# Interface mutations in a minibinder against a KilA-N domain-containing protein

The target was a KilA-N domain-containing protein from Gammaproteobacteria.

Target sequence: MSNNQTLTIADIAIKTDAEGRYCLNDLQRAATVGRNPRTVELHEFMRRPETQELVAELENTGNTRIKPVETKRGRNGGTFVAKELVYAYAMWISPAFHLKVIRA

Starting minibinder sequence: ESMEEFIEELEEFVEEILRVREENGGRLSSSERRRFLRQFRRFVRRFKRLRKRESDDDLYFAAFALLIIALILINDGANQ

The two are predicted to dock like this:
């Protein structure tokens, strides 16, 4: 049964992996249905110094084998990111958005 | 119904999820998760209708960002 691999937003399935990470490519695709993709490009997000600092912090504070970012190849591949990076992506694509929840 | 009104309602929904999680040590019970998922799916259906009429990208992406946040909060609240 489809239990922990697929979440859906706006008819776009958002892949998750066994480590509980989220496919950012699917999120970008869902965000750009009928819209200009320039403002939500995942490569631009990933290049930001703020994003790179968050990735480094997650790597330094974790004592786990699970990387906060992993790129997987193939049909079901993509860039899989930890939930903290999903929140950061959401905040980046909505510049007027002020959200206090990410500090959890 | 406007995208601005939708965003306000969606913000209230996100705040409710956070409040319930905080009351429960960061978690959601199975019944709370099912309730929030039903509400989330209703928000998604409304978003799909509203996005076709909304030409303002800032409003579109604000609504979409809130949907992402709500989904992650619901999904993460059920772990552990």
């Amino acid at each position: 049964m489809s239990n922990n691999q697929t979440l859906t937003i706006a008819d776009i399935a958002i892949k998750t992996d066994a480590e509980g990470r989220y496919c950012l490519n699917d999120l970008q695709r869902a965000a750009t249905v009928g819209r200009n993709p320039r403002t939500v490009e995942l490569h631009e997000f990933m290049r930001r110094p703020e994003t790179q600092e968050l990735v480094a912090e997650l790597e330094n504070t974790g004592n786990t084998r699970i990387k906060p970012v992993e790129t997987k190849r193939g049909r079901n591949g993509g860039t899989f990111v930890a939930k903290e990076l999903v929140y950061a992506y959401a905040m980046w694509i909505s510049p007027a958005f002020h959200l206090k929840v990410i500090r959890a | 119904e406007s995208m601005e009104e939708f965003i306000e309602e969606l913000e209230e929904f996100v705040e409710e999820i956070l409040r319930v999680r905080e009351e429960n040590g960061g978690r959601l019970s199975s019944s709370e998760r099912r309730r929030f998922l039903r509400q989330f799916r209703r928000f998604v259906r409304r978003f799909k209708r509203l996005r076709k009429r909304e030409s303002d990208d800032d409003l579109y992406f604000a609504a979409f960002a809130l949907l992402i946040i709500a989904l992650i909060l619901i999904n993460d609240g059920a772990n552990q």

All structures and outcomes described here were predicted computationally, not measured.

## Helices 2 and 3 and their connecting loop

Introduced into the starting binder, Y60E/F64G was a large setback for predicted binding. On binder helix 3, Y60 had hydrogen-bonded to the backbone of target A31 and leaned against target R35, while F64 had sat among target I9, A30, A31 and I93. The mutant could not be placed reliably on the target. Removing both rings probably cost much buried surface, although their effects were not separated.

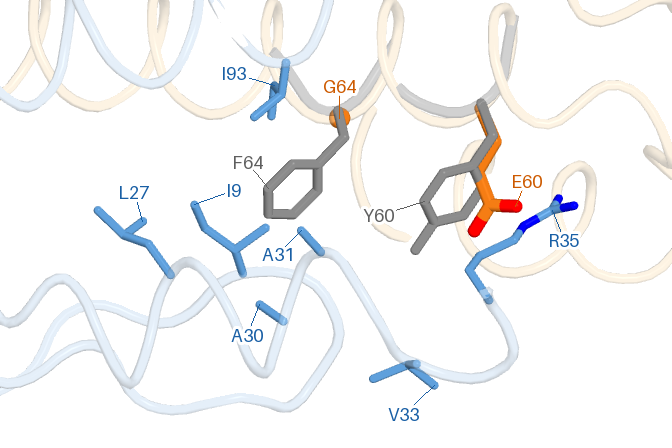
Y60E/F64G laid onto the starting pose near target I9, A31, R35 and I93, with old side chains in gray, new ones in orange and target residues in blue. These views use one predicted model apiece and draw its polar contacts as dashes; the text counts only contacts that most of the models share.

Introducing V44Q gave a large improvement in predicted binding. The valine, on binder helix 2, had only grazed target A10, whereas the glutamine lay against target I9 and hydrogen-bonded to the A10 backbone. Its longer reach and amide tip plausibly suited the backbone groups available in this target loop. V44Q became the current lead.

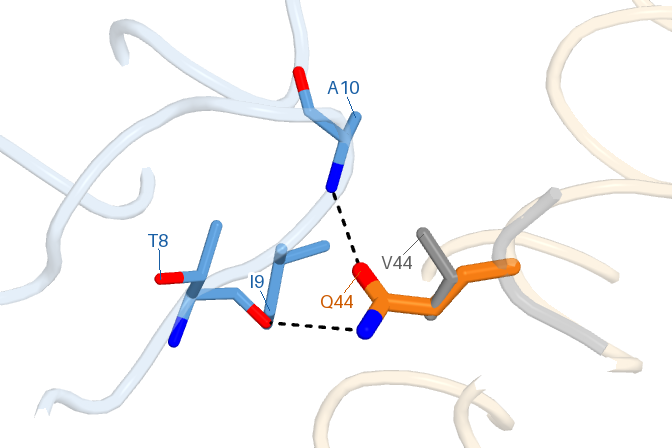
V44Q beside target T8, I9 and A10.

Against the current lead, the E54M mutant was predicted to bind far more weakly. E54, in the binder loop between helices 2 and 3, had formed a backbone hydrogen bond with target R35, and no dependable binding mode emerged with methionine. Because methionine has the same backbone groups, that contact alone did not explain the loss.

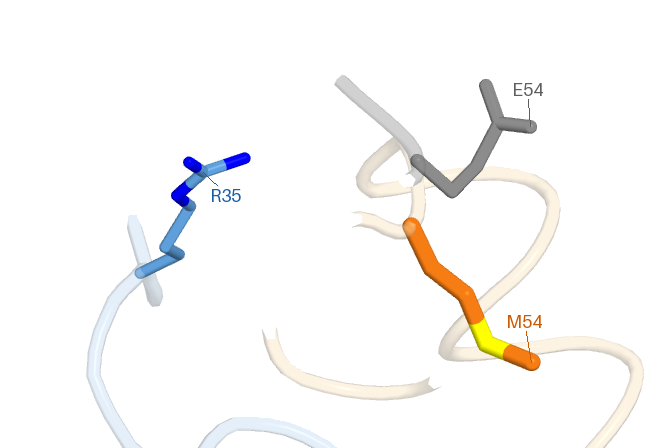
E54M near target R35.

In this binder, R51I was a setback for computed binding. R51 had extended from helix 2 to rest against target V33 and make a backbone hydrogen bond with target R35. The isoleucine scarcely reached R35, and binder Q44 lost its bond to target A10. A short, nonpolar side chain was apparently unable to span the gap to this target loop.

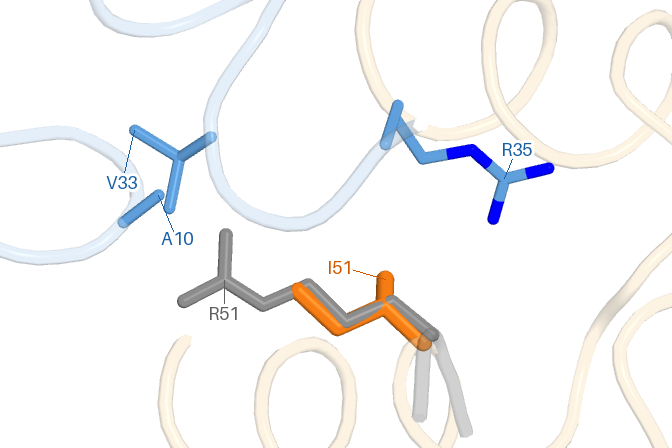
R51I with target A10, V33 and R35.

Introducing I72W produced a steep decline in predicted binding. On binder helix 3, I72 had fitted against target Y22, V86 and Y87. Tryptophan kept these neighbours and added target L7, I14 and L27, but binder F64 parted from target I93 and binder L71 from target L7. The bulky indole may have gained its contacts by unseating the surrounding helix.

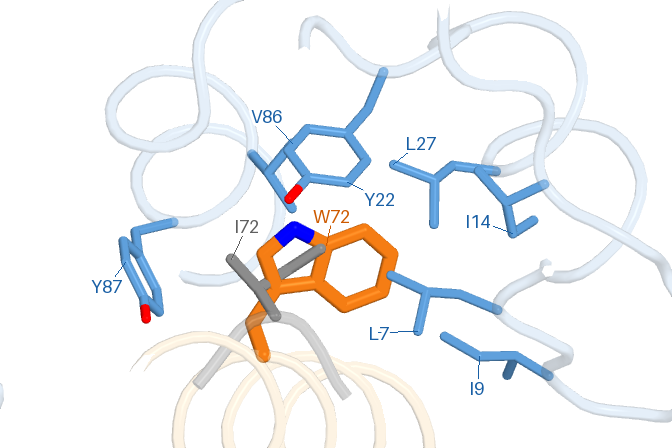
I72W among target L7, I14, Y22, L27, V86 and Y87.

Compared with the current lead, the E54K/S55V/L73M mutant was expected to bind about equally well. Binder positions 51 and 54 lost their backbone hydrogen bonds with target R35, but V55 formed one where serine had made only marginal contact, possibly compensating. On helix 3, M73 met target Y87 as leucine had. These mutations were not kept.

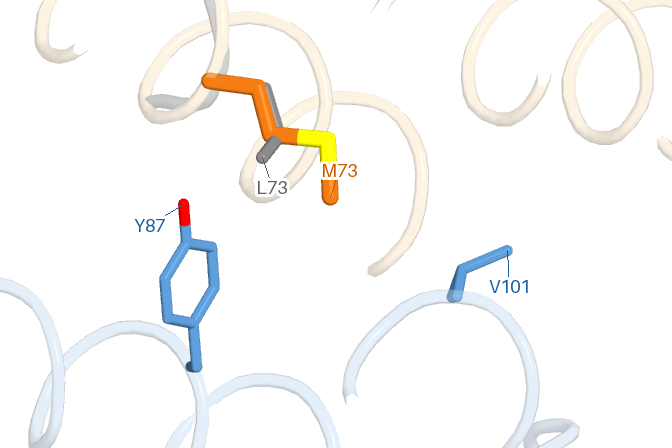
L73M beside target Y87 and V101.

Introduced alone, Y60I was a severe setback for predicted binding. The binder's tyrosine had bonded to the backbone of target A31 and lain along target R35, and its replacement left the placement of the binder uncertain. Hydrophobicity alone thus seemed insufficient here, since isoleucine offers neither a flat ring nor a hydroxyl.

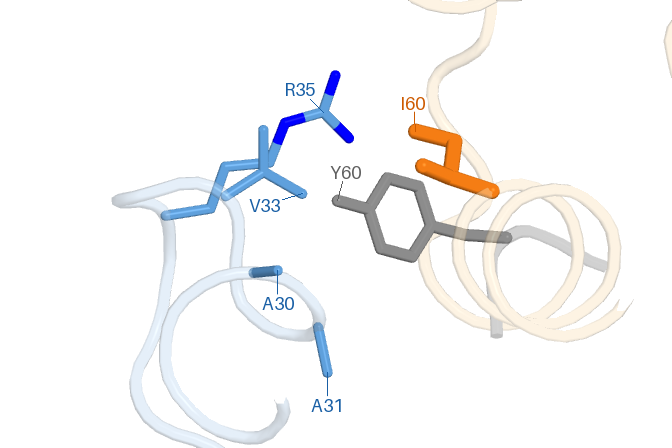
Y60I near target A30, A31, V33 and R35.

Introducing F40Q gave no appreciable shift in predicted binding. The phenylalanine on binder helix 2 had only brushed target T8, and glutamine found no lasting partner, consistent with a peripheral position. Contacts of binder K48 with target D11 and binder A65 with target I93 lapsed without evident cost. V44Q remained the current lead.

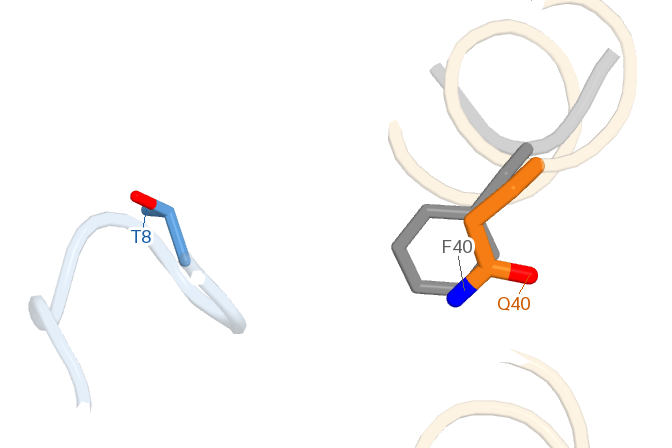
F40Q near target T8.

## The target-facing side of helix 3

Relative to the current lead, the D56E/D57Y/N79R mutant was modelled as a much weaker binder. D57, at the start of binder helix 3, had formed salt bridges with target R35 and R38, whereas tyrosine merely rested against R35. Binder position 56 lost its faint contact with target R35, and R79, at a previously unengaged position, only skimmed target T16, D17 and G20. Lost charge pairing was a likely cause, although D57Y was not tested alone.

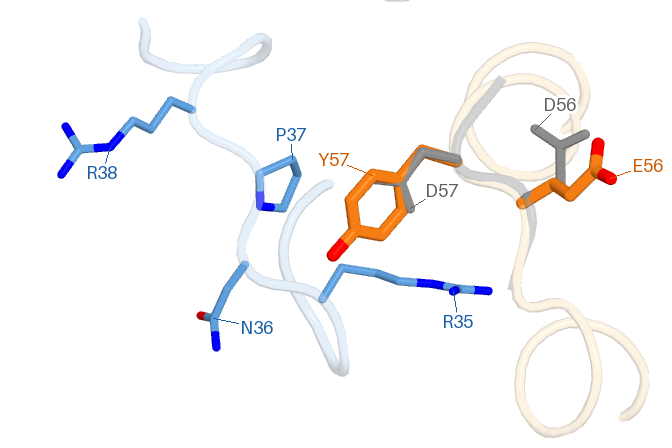
D56E/D57Y beside target R35, N36, P37 and R38.

Added to the current lead, E11M/A65S was a setback for predicted binding. On binder helix 1, M11 reached target K100, where glutamate had had no stable contact. On helix 3, A65 had nestled against target A90 and I93; serine stayed against A90 and bonded to its backbone, but lost I93. A hydroxyl may have been costly to bury in this nonpolar site, though either mutation could have contributed.

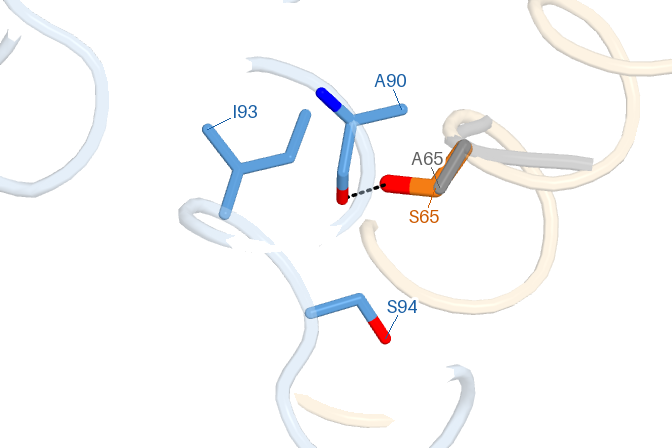
A65S with target A90, I93 and S94.

Introducing L18M/L71Y brought a large decline in computed binding. Neither leucine nor methionine at position 18, on binder helix 1, engaged the target consistently. On helix 3, L71 had covered target L7 and I9, and tyrosine traded I9 for target Y22. Binder I72 gained target K83, but binder Y60 lost its bond to target A31, and A65 and I68 also lost contacts, suggesting that the larger ring shifted the helix.

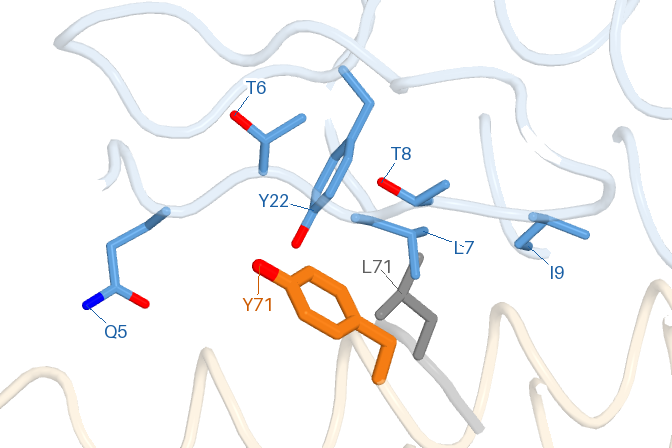
L71Y near target L7, I9 and Y22.

Against the current lead, the E11M/F61K/A62Q mutant was predicted to bind more tightly. Binder F61 had contacted target A31, V40 and I93; lysine kept I93, lay along target P37 and hydrogen-bonded to the backbone of target R38. An aliphatic stem ending in an amine plausibly suited this boundary between nonpolar surface and loop. Binder M11 and Q62 both met target F97, where their predecessors had made little or no target contact, so credit could not be assigned singly. All three mutations joined V44Q in the current lead.

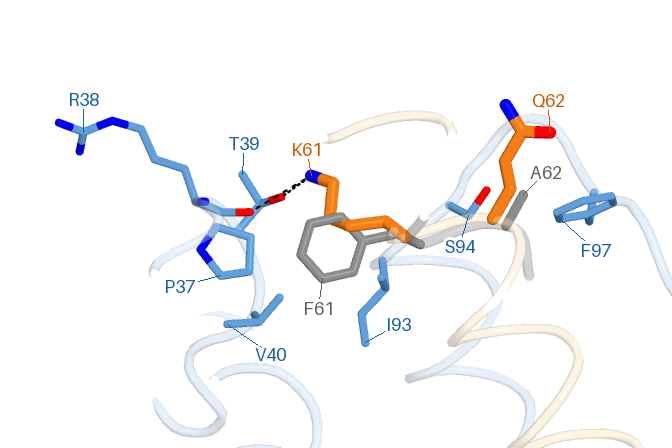
F61K/A62Q with target P37, R38, V40, I93 and F97.

Introduced into this new lead, Y60F/L66F/I72L was a major setback for predicted binding. All three helix 3 positions kept their target neighbours: A31 and R35 for F60, F97 for F66, and Y22, V86 and Y87 for L72. Without the hydroxyl, however, F60 could not bond to target A31. Binder K61 also lost its bond to target R38, and binder M11 and I68 left target F97 and Y89, respectively. Both the missing hydroxyl and the altered side-chain shapes could have mattered.

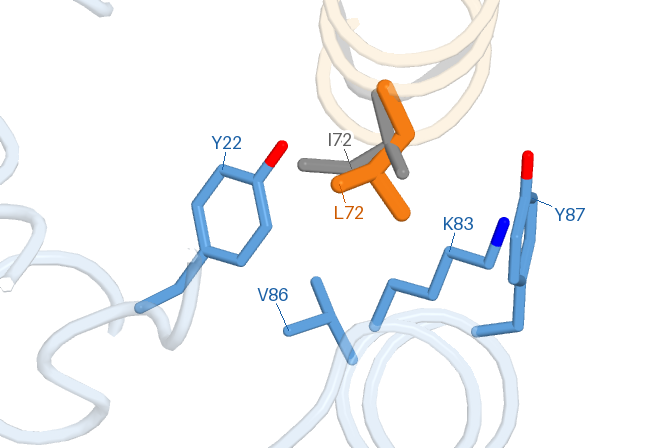
I72L among target Y22, K83, V86 and Y87.

Introducing E54D/Y60D/I68L led to a decline in predicted binding. Binder D54 no longer held target R35, while D60 formed a salt bridge with it but gave up target A31. On helix 3, L68 retained target L27 and A90 and exchanged I9 and Y89 for V86. Binder R51 gained bonds to the backbone of target A30 and A31, while K61 lost target P37 and R38. The new polar contacts apparently did not offset the combined losses.

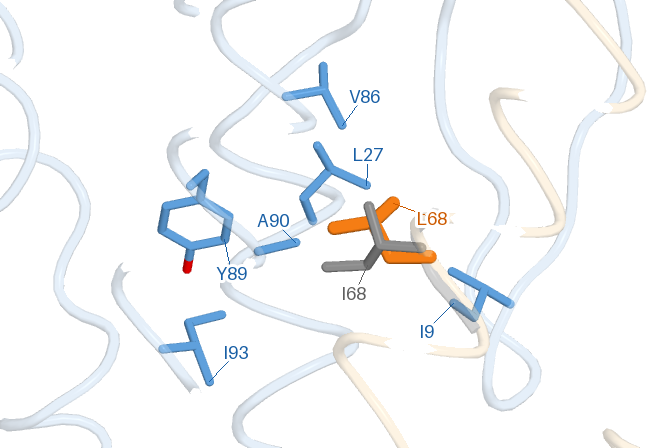
I68L among target I9, L27, V86, Y89 and A90.

## The interface rim and hydrophobic core

Compared with the current lead, the R33Q/E54P/L66F mutant was expected to bind more weakly. On binder helix 2, Q33 lost the arginine's glancing contact with target Q5. Binder F66 added target K100 to its contact with F97, and Q62 gained target A96 and K100, but M11 left F97. Binder positions 51, 54 and 61 lost their hydrogen bonds to the target loop carrying R35 and R38, although S55 gained one. Proline may have reshaped the binder loop, but its effect was not isolated.

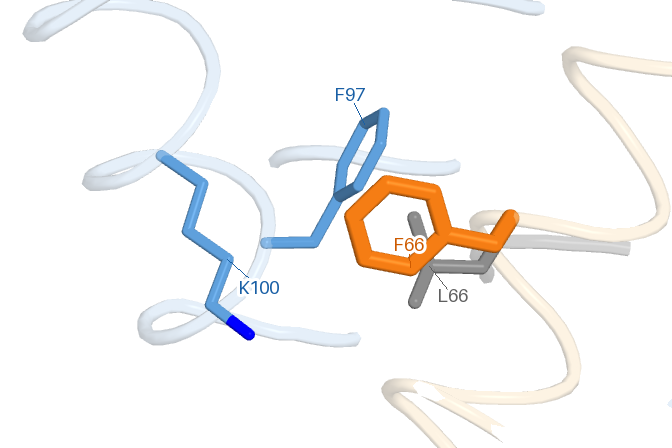
L66F beside target F97 and K100.

Placed in the same lead, R33T/I72V was an improvement for predicted binding. Binder T33 lost the marginal contact with target Q5, and V72 kept target Y22, V86 and Y87. Elsewhere, binder D56 gained a backbone hydrogen bond with target R35, Y60 reached target P37, and A65 regained target I93. The smaller valine may have let helix 3 settle more closely, although a contribution from T33 was not excluded. Both mutations were carried into the current lead.

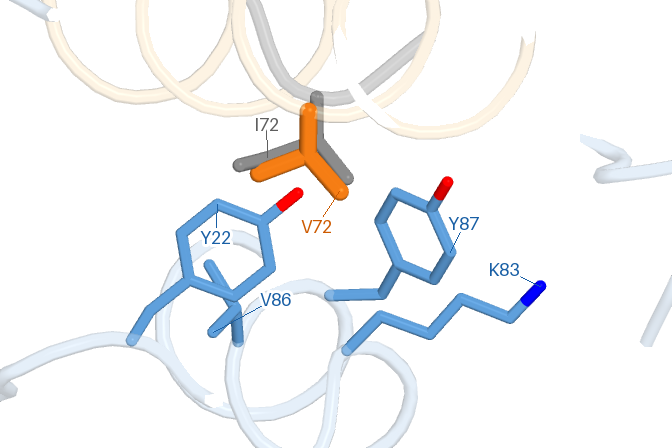
I72V among target Y22, K83, V86 and Y87.

Introducing Y60I/F64A caused a decline in computed binding. Binder I60 touched only target V33, abandoning the tyrosine's contacts with A31, R35 and P37. Binder A64 kept target A31 but could not reach I9, A30 or I93. Binder E54 and D56 also lost their bonds with target R35, suggesting that the rings helped position the adjoining loop. The contacts did not explain why the penalty was milder than for Y60I alone in an earlier lead.

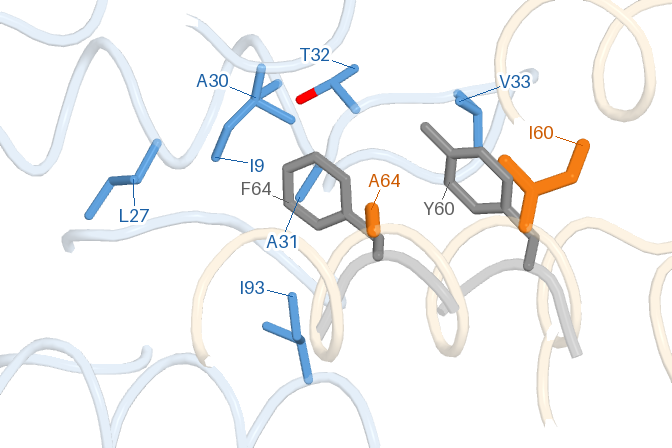
Y60I/F64A near target I9, A30, A31, V33 and I93.

Set against the current lead, the Q44F/F64I mutant was predicted to bind far more weakly. Binder F44 spread over target I9, A10 and D11 but could not make the glutamine's bonds to the backbone of target T8 and A10. Binder I64 retained only target A31. Binder R51, Y60 and K61 gained polar contacts, while K48 and R51 lost packing. Both mutations probably removed useful interactions, in unknown proportion.

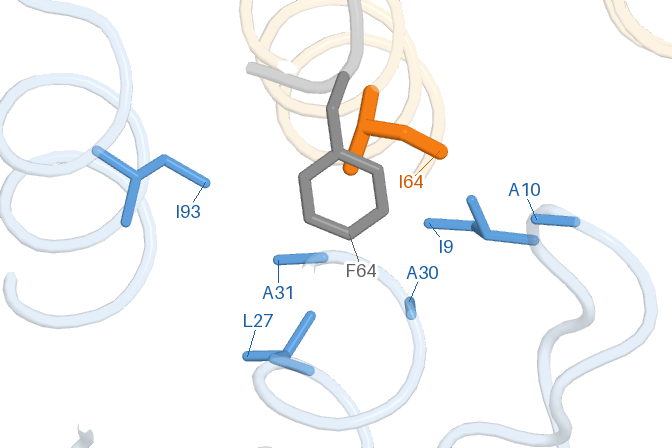
F64I among target I9, L27, A30, A31 and I93.

## The whole interface

The best design carried E11M/R33T/V44Q/F61K/A62Q/I72V. Its interface was modelled with confidence, and its predicted binding was far better than that of the starting design.

Final sequence: ESMEEFIEELMEFVEEILRVREENGGRLSSSETRRFLRQFRRFQRRFKRLRKRESDDDLYKQAFALLIIALVLINDGANQ

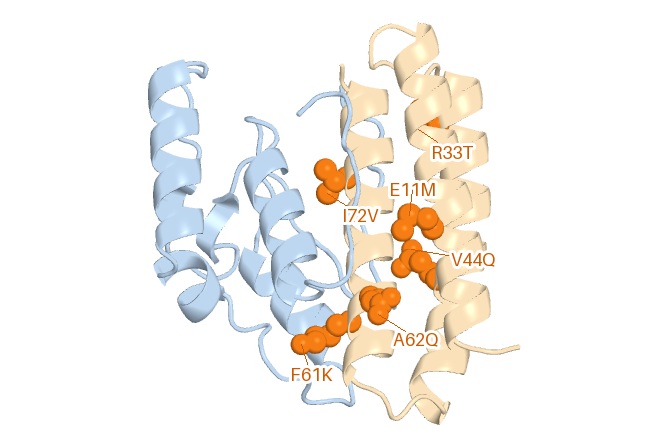
The final complex, with the target in pale blue, the binder in pale orange and the side chains that differ from the start as orange spheres.

The predictions favored a closely fitted hydrophobic face on binder helix 3. F64, A65, I68, I69, L71 and V72 covered the target surface formed by L7, I9, Y22, L27, A31 and the helix from V86 to I93. Beside them, binder N75 bonded to target Y22 and D76 paired with target K83. The best design had an aromatic ring at 64, alanine at 65 and a small branched residue at 72. Tryptophan at 72 was disfavored, as were combinations that shrank 64, made 65 polar or placed tyrosine at 71.

Along the target's loops, the predictions favored side chains able to hydrogen-bond to backbone: most clearly glutamine at binder position 44 and tyrosine at 60, with lysine at 61 supported only in combination. They also favored keeping binder R51, E54 and the acidic D57 near target R35, while K48 paired with target D11. Nonpolar replacements at binder positions 51, 54 and 60 were best avoided, as was bulk that added contacts locally while loosening the rest of the interface.